Nanobody variants against a Bacteroidota DUF4304 protein

The target was a DUF4304 domain-containing protein from Bacteroidota: MDLTFEKRWRNLLKRMEQRFEAPVDLNGLVFLVGVQELGQHARAFKKDEKVNLMHIGICVLLLPYGYYRELGRDADGWPHFERDRELPPLTGKEQERLMKEALLDYFER

The starting nanobody, numbered sequentially like the target, was: QLQLVESGGGLVQAGGSMRLSCAASRNIVEYILGWHRQAPGKQRELVAKIYMVFPDYADSVKGRFTISRDNTKNTVYLQMNSLKVEDTAVYYCAARLFESREIYWGQGTQVTVSS

Predicted complex (target, then binder):
């Protein structure tokens, strides 16, 4: 167990919960990355748009790791990505750790 | 060319538990994985899906069912607790890549919940 990692993670959650004045979890942070990268006005998102925002968040978080590259934005302003490298078969805990590490890197910059 | 094979179905008493498994023929890390079910005379409906580590559930099963995955075994699971007679259905494993419209389906496994 990496106690420094857990402290960084708790501090990120605390900071984001204070910023948005609401509880925040891993799923919510990935979604927030997607919304932030889309860059549109605050609005309600449809079910299919929420899935797309999660995908955008995942791709953006994994860009520095070489798994995806940006293709630019379509006419409606939605960013698109292409897979550059296949993800290894990770356990659920390993996938969770990867996403948390990527979120820490994203928000600490 | 992704093949999916379900197992673990059968007969269970109401209030009981059952775990379904779905074995995939290759690496499933990047797939959106799901469980759907079809009761007699009804349309197939989504029960649960998981994308990376992010699950989502139909309202009718929230708090009772848990989807999970083990990519090292190319397997996705559905843990079903507090089963009800209305959960009786054929359960199908499904997988698709986010950018693809093609959905791969398993053959289905029968779950029967008796009162």
């Amino acid at each position: 167990m990496d106690l420094t990692f857990e402290k960084r993670w708790r501090n990120l959650l605390k900071r984001m919960e204070q910023r948005f004045e609401a509880p925040v979890d891993l799923n919510g942070l990935v979604f927030l990355v997607g919304v932030q990268e889309l860059g549109q006005h605050a609005r309600a998102f449809k079910k299919d748009e929420k899935v797309n925002l999660m995908h955008i968040g995942i791709c953006v978080l994994l860009l520095p790791y070489g798994y995806y590259r940006e293709l630019g934005r379509d006419a409606d302003g939605w960013p698109h990505f292409e897979r550059d490298r296949e993800l290894p078969p990770l356990t659920g805990k390993e996938q969770e750790r990867l996403m948390k590490e990527a979120l820490l890197d994203y928000f600490e910059r | 060319q992704l093949q999916l094979v379900e197992s673990g179905g059968g007969l269970v008493q109401a209030g009981g538990s059952m775990r379904l498994s779905c074995a995939a023929s290759r690496n499933i890390v990047e797939y959106i994985l799901g469980w759907h079910r079809q009761a007699p005379g009804k349309q197939r409906e989504l029960v649960a899906k998981i994308y990376m580590v992010f699950p989502d559930y139909a309202d009718s099963v929230k708090g009772r069912f848990t989807i999970s995955r083990d990519n090292t075994k190319n397997t996705v699971y559905l843990q079903m607790n507090s089963l009800k007679v209305e959960d009786t259905a054929v359960y199908y494993c499904a997988a698709r890549l986010f950018e693809s419209r093609e959905i791969y389906w398993g053959q289905g496994t029968q779950v029967t919940v008796s009162s």

Every structure and every verdict on binding here came from computation, and none from experiment.

1. The first candidate carried N27R, in the binder's CDR1. The asparagine had hydrogen-bonded to target E86 and to the backbone of target L87. Predicted binding was essentially unchanged, and the starting sequence remained the working design. The arginine kept the backbone bond and formed a salt bridge with E86. Elsewhere, binder M52 reached target M99 while binder V29 left target P89, so gains and losses may have cancelled.

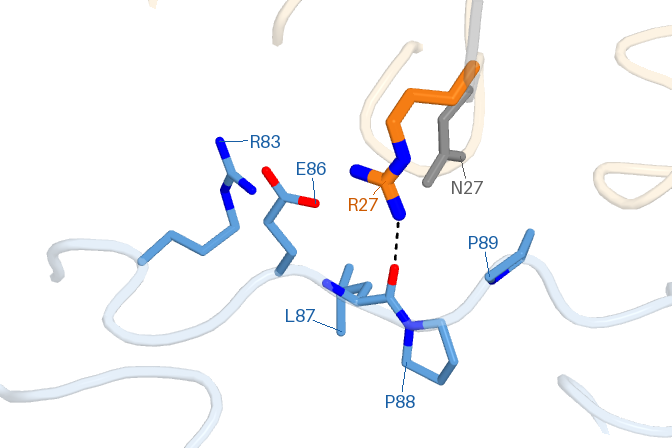
N27R beside target E86 and L87, with the old side chain in gray, the new one in orange and target residues in blue. These views use one predicted model apiece and draw its polar contacts as dashes; the text goes by what most predictions agree on, which may be fewer bonds.

2. Next came F98L, in CDR3, where the phenylalanine had rested against target V51, N52 and H55. This mutation was predicted to diminish binding and was set aside. The modelling could not place the candidate reliably on the target, leaving no new contacts to explain the result.

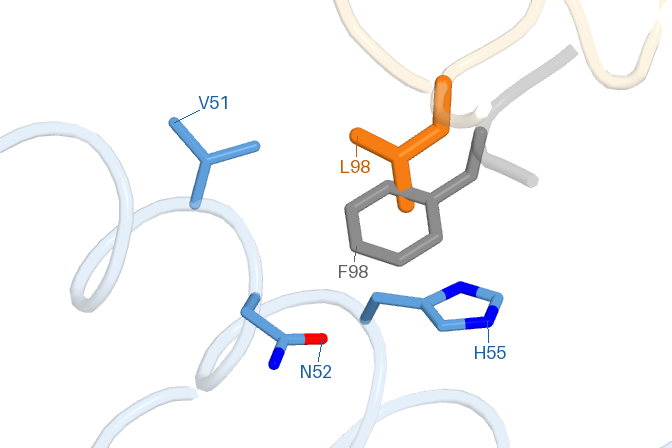
F98L, shown with target V51, N52 and H55.

3. In CDR2, Y51D replaced a tyrosine that lay against H55 and I58 on a target helix and hydrogen-bonded to H55. Predicted binding was much weaker, and the tyrosine stayed. No dependable model of the complex emerged, but a short, charged aspartate was probably a poor substitute for a broad ring beside the nonpolar I58.

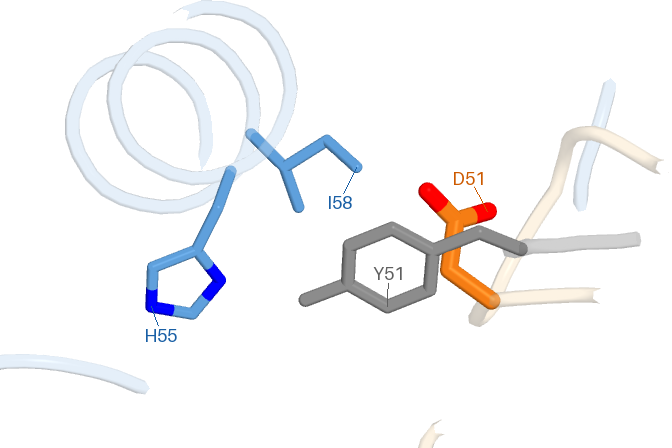
Y51D, shown with target H55 and I58.

4. F54H changed another CDR2 ring, one that had nestled among target L26, N27, V30, M54 and I58. The candidate was inferior by the score and was dropped. Its position on the target was uncertain. Histidine is smaller and more polar than phenylalanine, which plausibly made it less suited to this mostly hydrophobic patch.

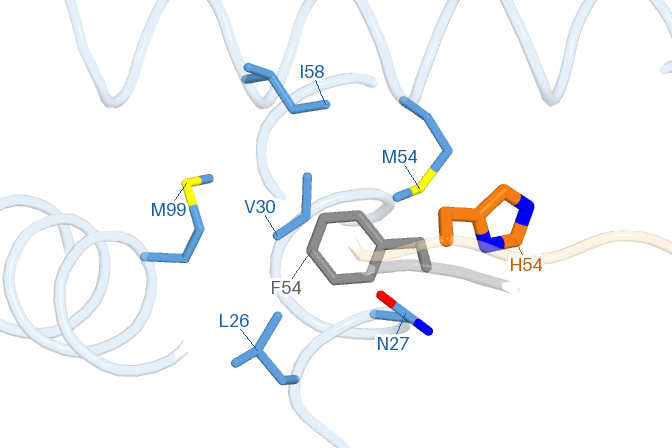
F54H among target L26, N27, V30, M54 and I58.

5. One position earlier, V53L lengthened a side chain that had touched only target Q95. The mutation was predicted to boost binding greatly, and it entered the working design. Leucine lay against both Q95 and E96, suggesting that its extra reach covered that helix better. Contacts also appeared farther away and may have contributed: binder E30 hydrogen-bonded to target Y68, binder D56 formed a salt bridge with target K47, and binder L97 met target R83.

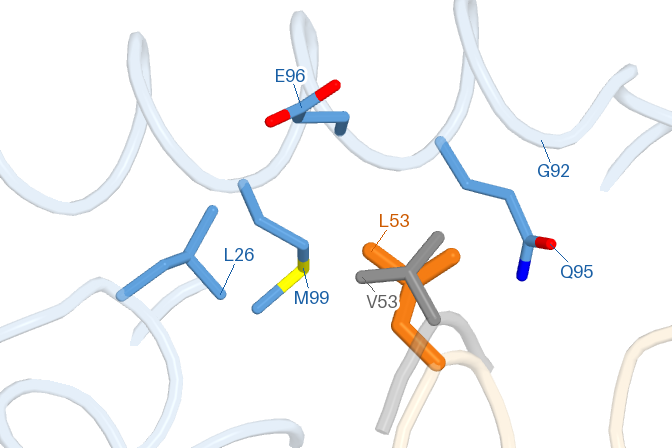
V53L near target G92, Q95 and E96.

6. Y51F removed the hydroxyl from the binder tyrosine that covered target H55 and I58 and hydrogen-bonded to H55. Predicted binding was weaker than for the working design, which kept its tyrosine. The phenylalanine still touched both residues, but its hydrogen bond was gone. That loss was the likely cost, even though binder E99 gained a hydrogen bond to target H80.

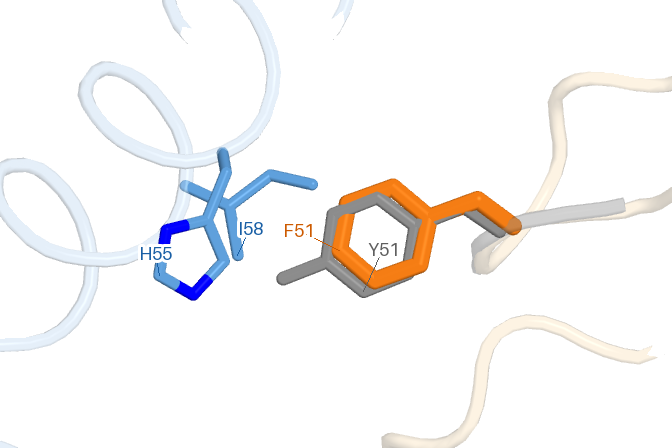
Y51F beside target H55 and I58.

7. E30R reversed a charge in CDR1. The glutamate had formed a salt bridge with target R83, leaned on R83 and L87, and hydrogen-bonded to Y68 and the L87 backbone, while also sitting near the target's negatively charged E86. By the score this candidate was far inferior, and it went no further. The arginine touched target Y68, R83 and L87 and bonded to the backbones of Y67 and R85, but binder N27 stopped packing against E86. Trading attraction to R83 for two neighbouring positive charges probably outweighed the new bonds.

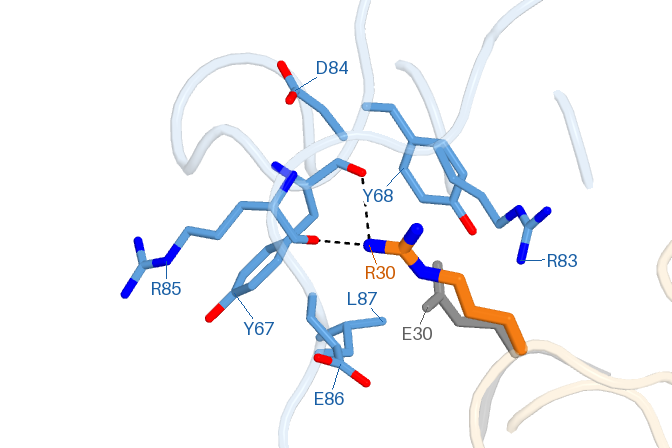
E30R with target Y67, Y68, R83, R85, E86 and L87.

8. Y51V put a small, branched side chain in place of the binder ring that lay on target H55 and I58 and bonded to H55. It was predicted to diminish binding and was not kept. Valine only grazed the target's V51 and I58. It appeared too short to reach H55, and it had no side-chain group capable of a hydrogen bond.

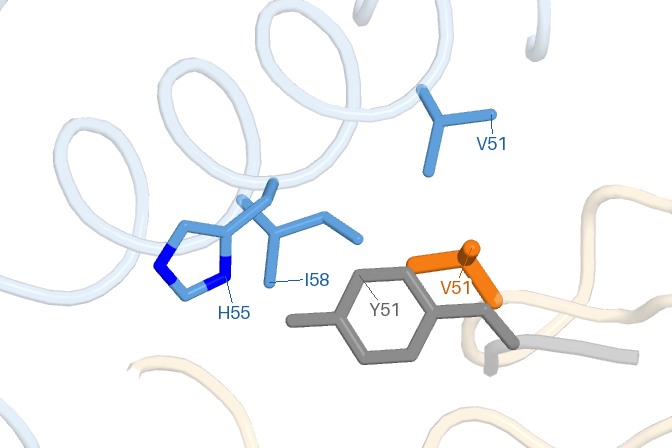
Y51V near the target's V51, H55 and I58.

9. L33M altered a CDR1 residue that had made no consistent contact with the target. The candidate came out about level with the working design, so leucine was retained. Methionine found no lasting partner either, as might be expected for a position outside the contact surface. A hydrogen bond appeared between binder E99 and target H80 without evident benefit.

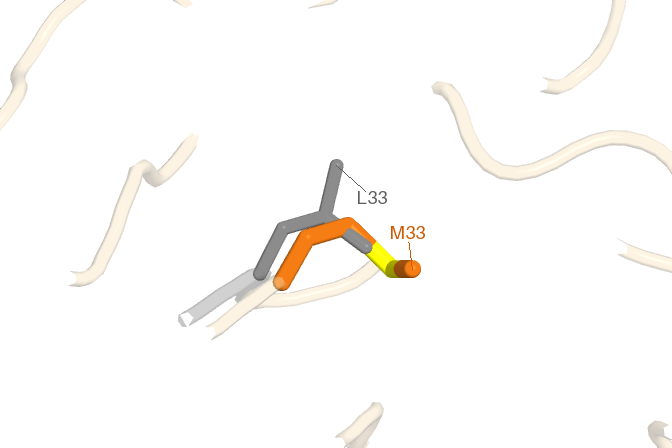
L33M, with no target residue close enough to be drawn.

10. Back in CDR2, M52F replaced a methionine that, in the working design, touched target I58. Predicted binding was stronger, and the mutation was carried forward alongside V53L. Phenylalanine kept the I58 contact and also reached target L87. Its flat, rigid ring probably filled the space between these hydrophobic residues, one on a helix and one on a loop, better than the flexible methionine had.

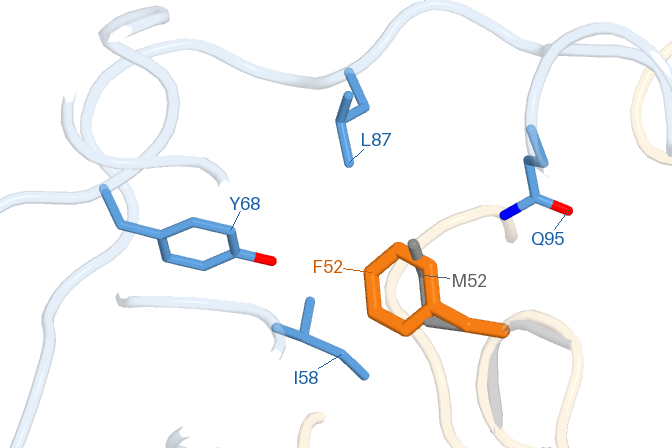
M52F with target I58, Y68, L87 and Q95.

11. F98P put proline in place of the CDR3 ring that contacted target V51, N52 and H55. The candidate was superior by the score and became the working design. Proline itself touched only H55, but binder E99 now packed against target H55 and H80, and binder Y51 against target M54. Since leucine had fared poorly here, albeit in an earlier background, simply removing the ring was an unlikely explanation. Proline's constrained backbone may instead have helped position the neighbouring residues.

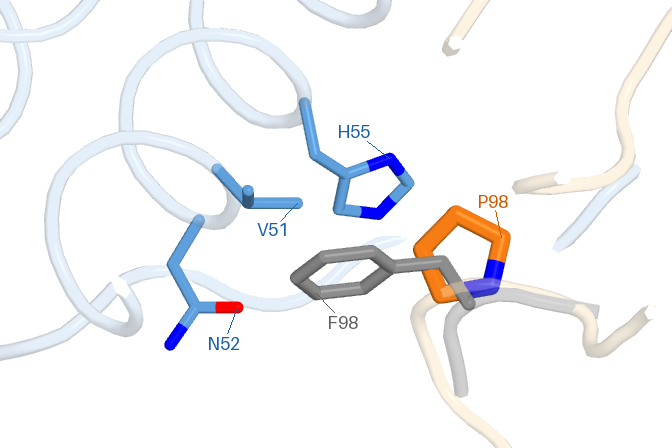
F98P, shown with target V51, N52 and H55.

12. F52I exchanged the binder ring spanning target I58 and L87 for a branched aliphatic side chain. This was predicted to diminish binding sharply, and phenylalanine stayed. Isoleucine reached I58 alone. In CDR3, L97 also lost touch with target R83, and E99 lost its hydrogen bond to target H55. Hydrophobic character apparently was not enough without the reach to L87.

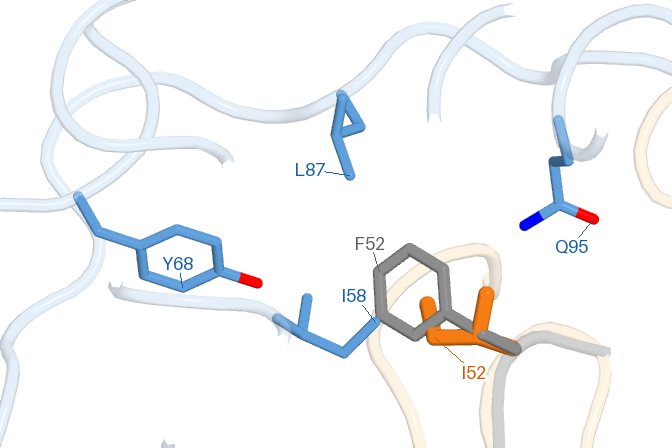
F52I with target I58, Y68, L87 and Q95.

13. F52Y added a hydroxyl to that same ring between target I58 and L87. Predicted binding was weaker, and the working design stood. Tyrosine preserved both contacts, touched target M99 and hydrogen-bonded to target Y68, although binder L97 parted from target R83. These contacts did not readily explain the decline. One possibility was that fitting a polar group into a largely nonpolar space cost more than its hydrogen bond returned.

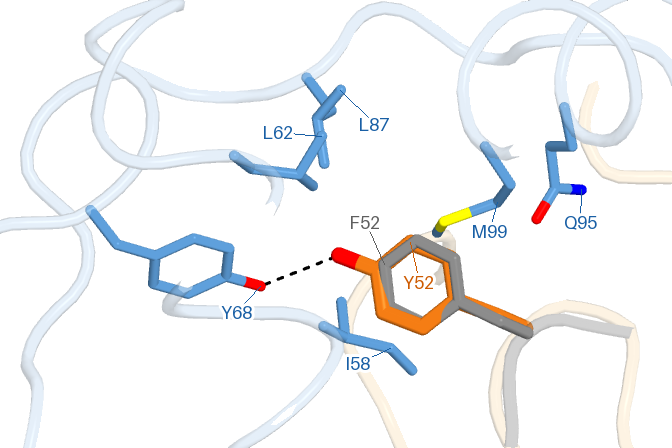
F52Y among target I58, Y68, L87 and M99.

14. With F52L, leucine took the place of the binder phenylalanine lying against target I58 and L87. The candidate was far inferior by the score and was discarded. Like isoleucine, leucine touched only I58, and the same two CDR3 contacts disappeared. A new hydrogen bond from the backbone of binder Y57 to target K47 did not make up the difference. Together, the variants suggested that this position preferred a nonpolar aromatic ring.

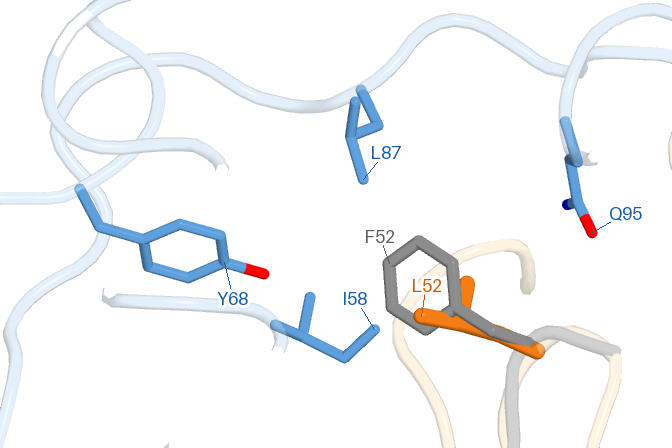
F52L with target I58, Y68, L87 and Q95.

15. Y51S kept a hydroxyl but removed the ring of the binder tyrosine, which by then covered target M54, H55 and I58 and still bonded to H55. Predicted binding fell steeply, so the mutation was left out. Serine had no stable contact with the target, presumably because its hydroxyl sat too close to the backbone to reach H55. Binder F52 traded target L87 for Q95 and M99, and binder E99 lost its bond to H55. A salt bridge gained between binder D56 and target K47 did not compensate.

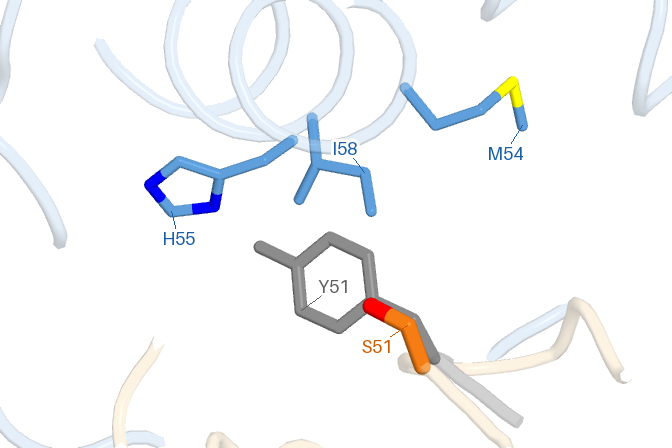
Y51S beside target M54, H55 and I58.

16. L53V restored the starting valine where the binder's leucine had been resting on target Q95 and E96. The reversal was predicted to diminish binding, and leucine was kept. Valine touched target G92 and Q95 but missed E96. Binder N71 gained a hydrogen bond to Q95, while binder L97 came away from target R83. The longer side chain therefore seemed to matter even with M52F and F98P in place.

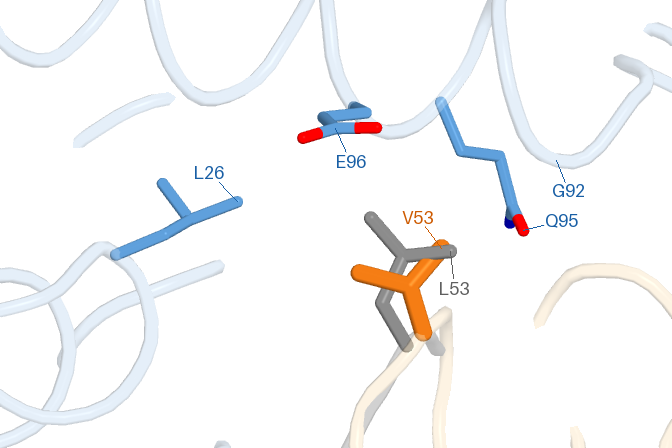
L53V near target G92, Q95 and E96.

17. E99Y replaced a CDR3 glutamate that had packed against target H55 and H80 and hydrogen-bonded to both, as well as to the F81 backbone. Predicted binding was about the same, and the working design kept its glutamate. Tyrosine lay against target N52, H55, W78 and H80, bonded to the P79 backbone, and used its own backbone to bond to N52. Binder R96 gained a salt bridge with target D48. These additions may have been offset by losses: binder N27 and L53 no longer packed against target E86 and Q95, respectively, and binder E30 lost its bond to the target's L87 backbone.

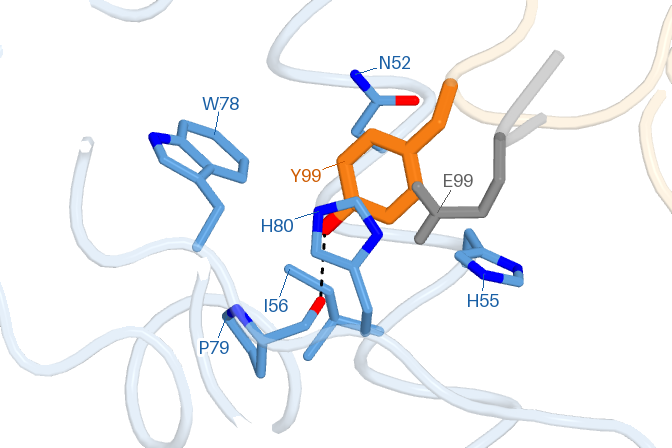
E99Y, with the old binder laid onto the new pose, near target N52, H55, W78, P79 and H80.

The best design overall combined V53L, M52F and F98P, with a confidently modelled interface and much stronger predicted binding than the start. Its sequence was: QLQLVESGGGLVQAGGSMRLSCAASRNIVEYILGWHRQAPGKQRELVAKIYFLFPDYADSVKGRFTISRDNTKNTVYLQMNSLKVEDTAVYYCAARLPESREIYWGQGTQVTVSS

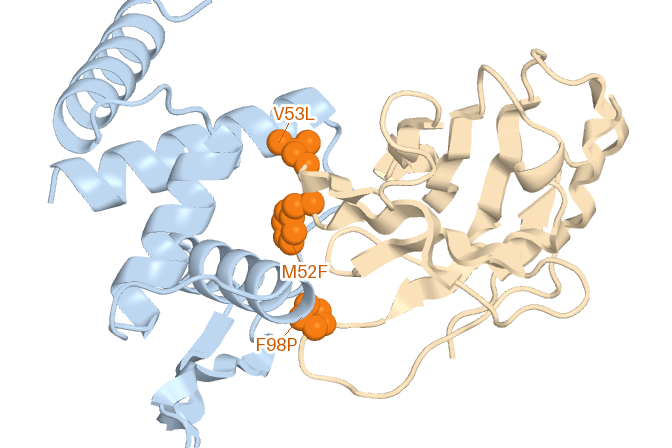
The whole final complex, with the target in pale blue, the binder in pale orange and the side chains that differ from the start as orange spheres.

So what did this target want from a binder? Above all, the predictions favored a run of large side chains in CDR2. Position 51 did best as tyrosine, with a ring over target M54, H55 and I58 and a hydrogen bond to H55. Position 52 did best as phenylalanine, bridging target I58 and L87. Leucine was preferred to valine at 53, against target Q95 and E96, and phenylalanine to histidine at 54, in the hydrophobic patch around target L26 and V30.

Around that core, the predictions favored glutamate at binder position 30, opposite target R83, and proline at 98, beside target H55. Binder positions 27, 33 and 99 each tolerated the one alternative tried, with no clear gain.

The predictions argued against shrinking binder Y51 or removing its hydroxyl, using an aliphatic side chain at 52, placing more polar rings at 52 or 54, putting leucine at 98, and setting a positive charge against target R83. Extra contacts alone were an unreliable guide, and the favored side chains appeared to be those whose shape and polarity matched the surface in front of them.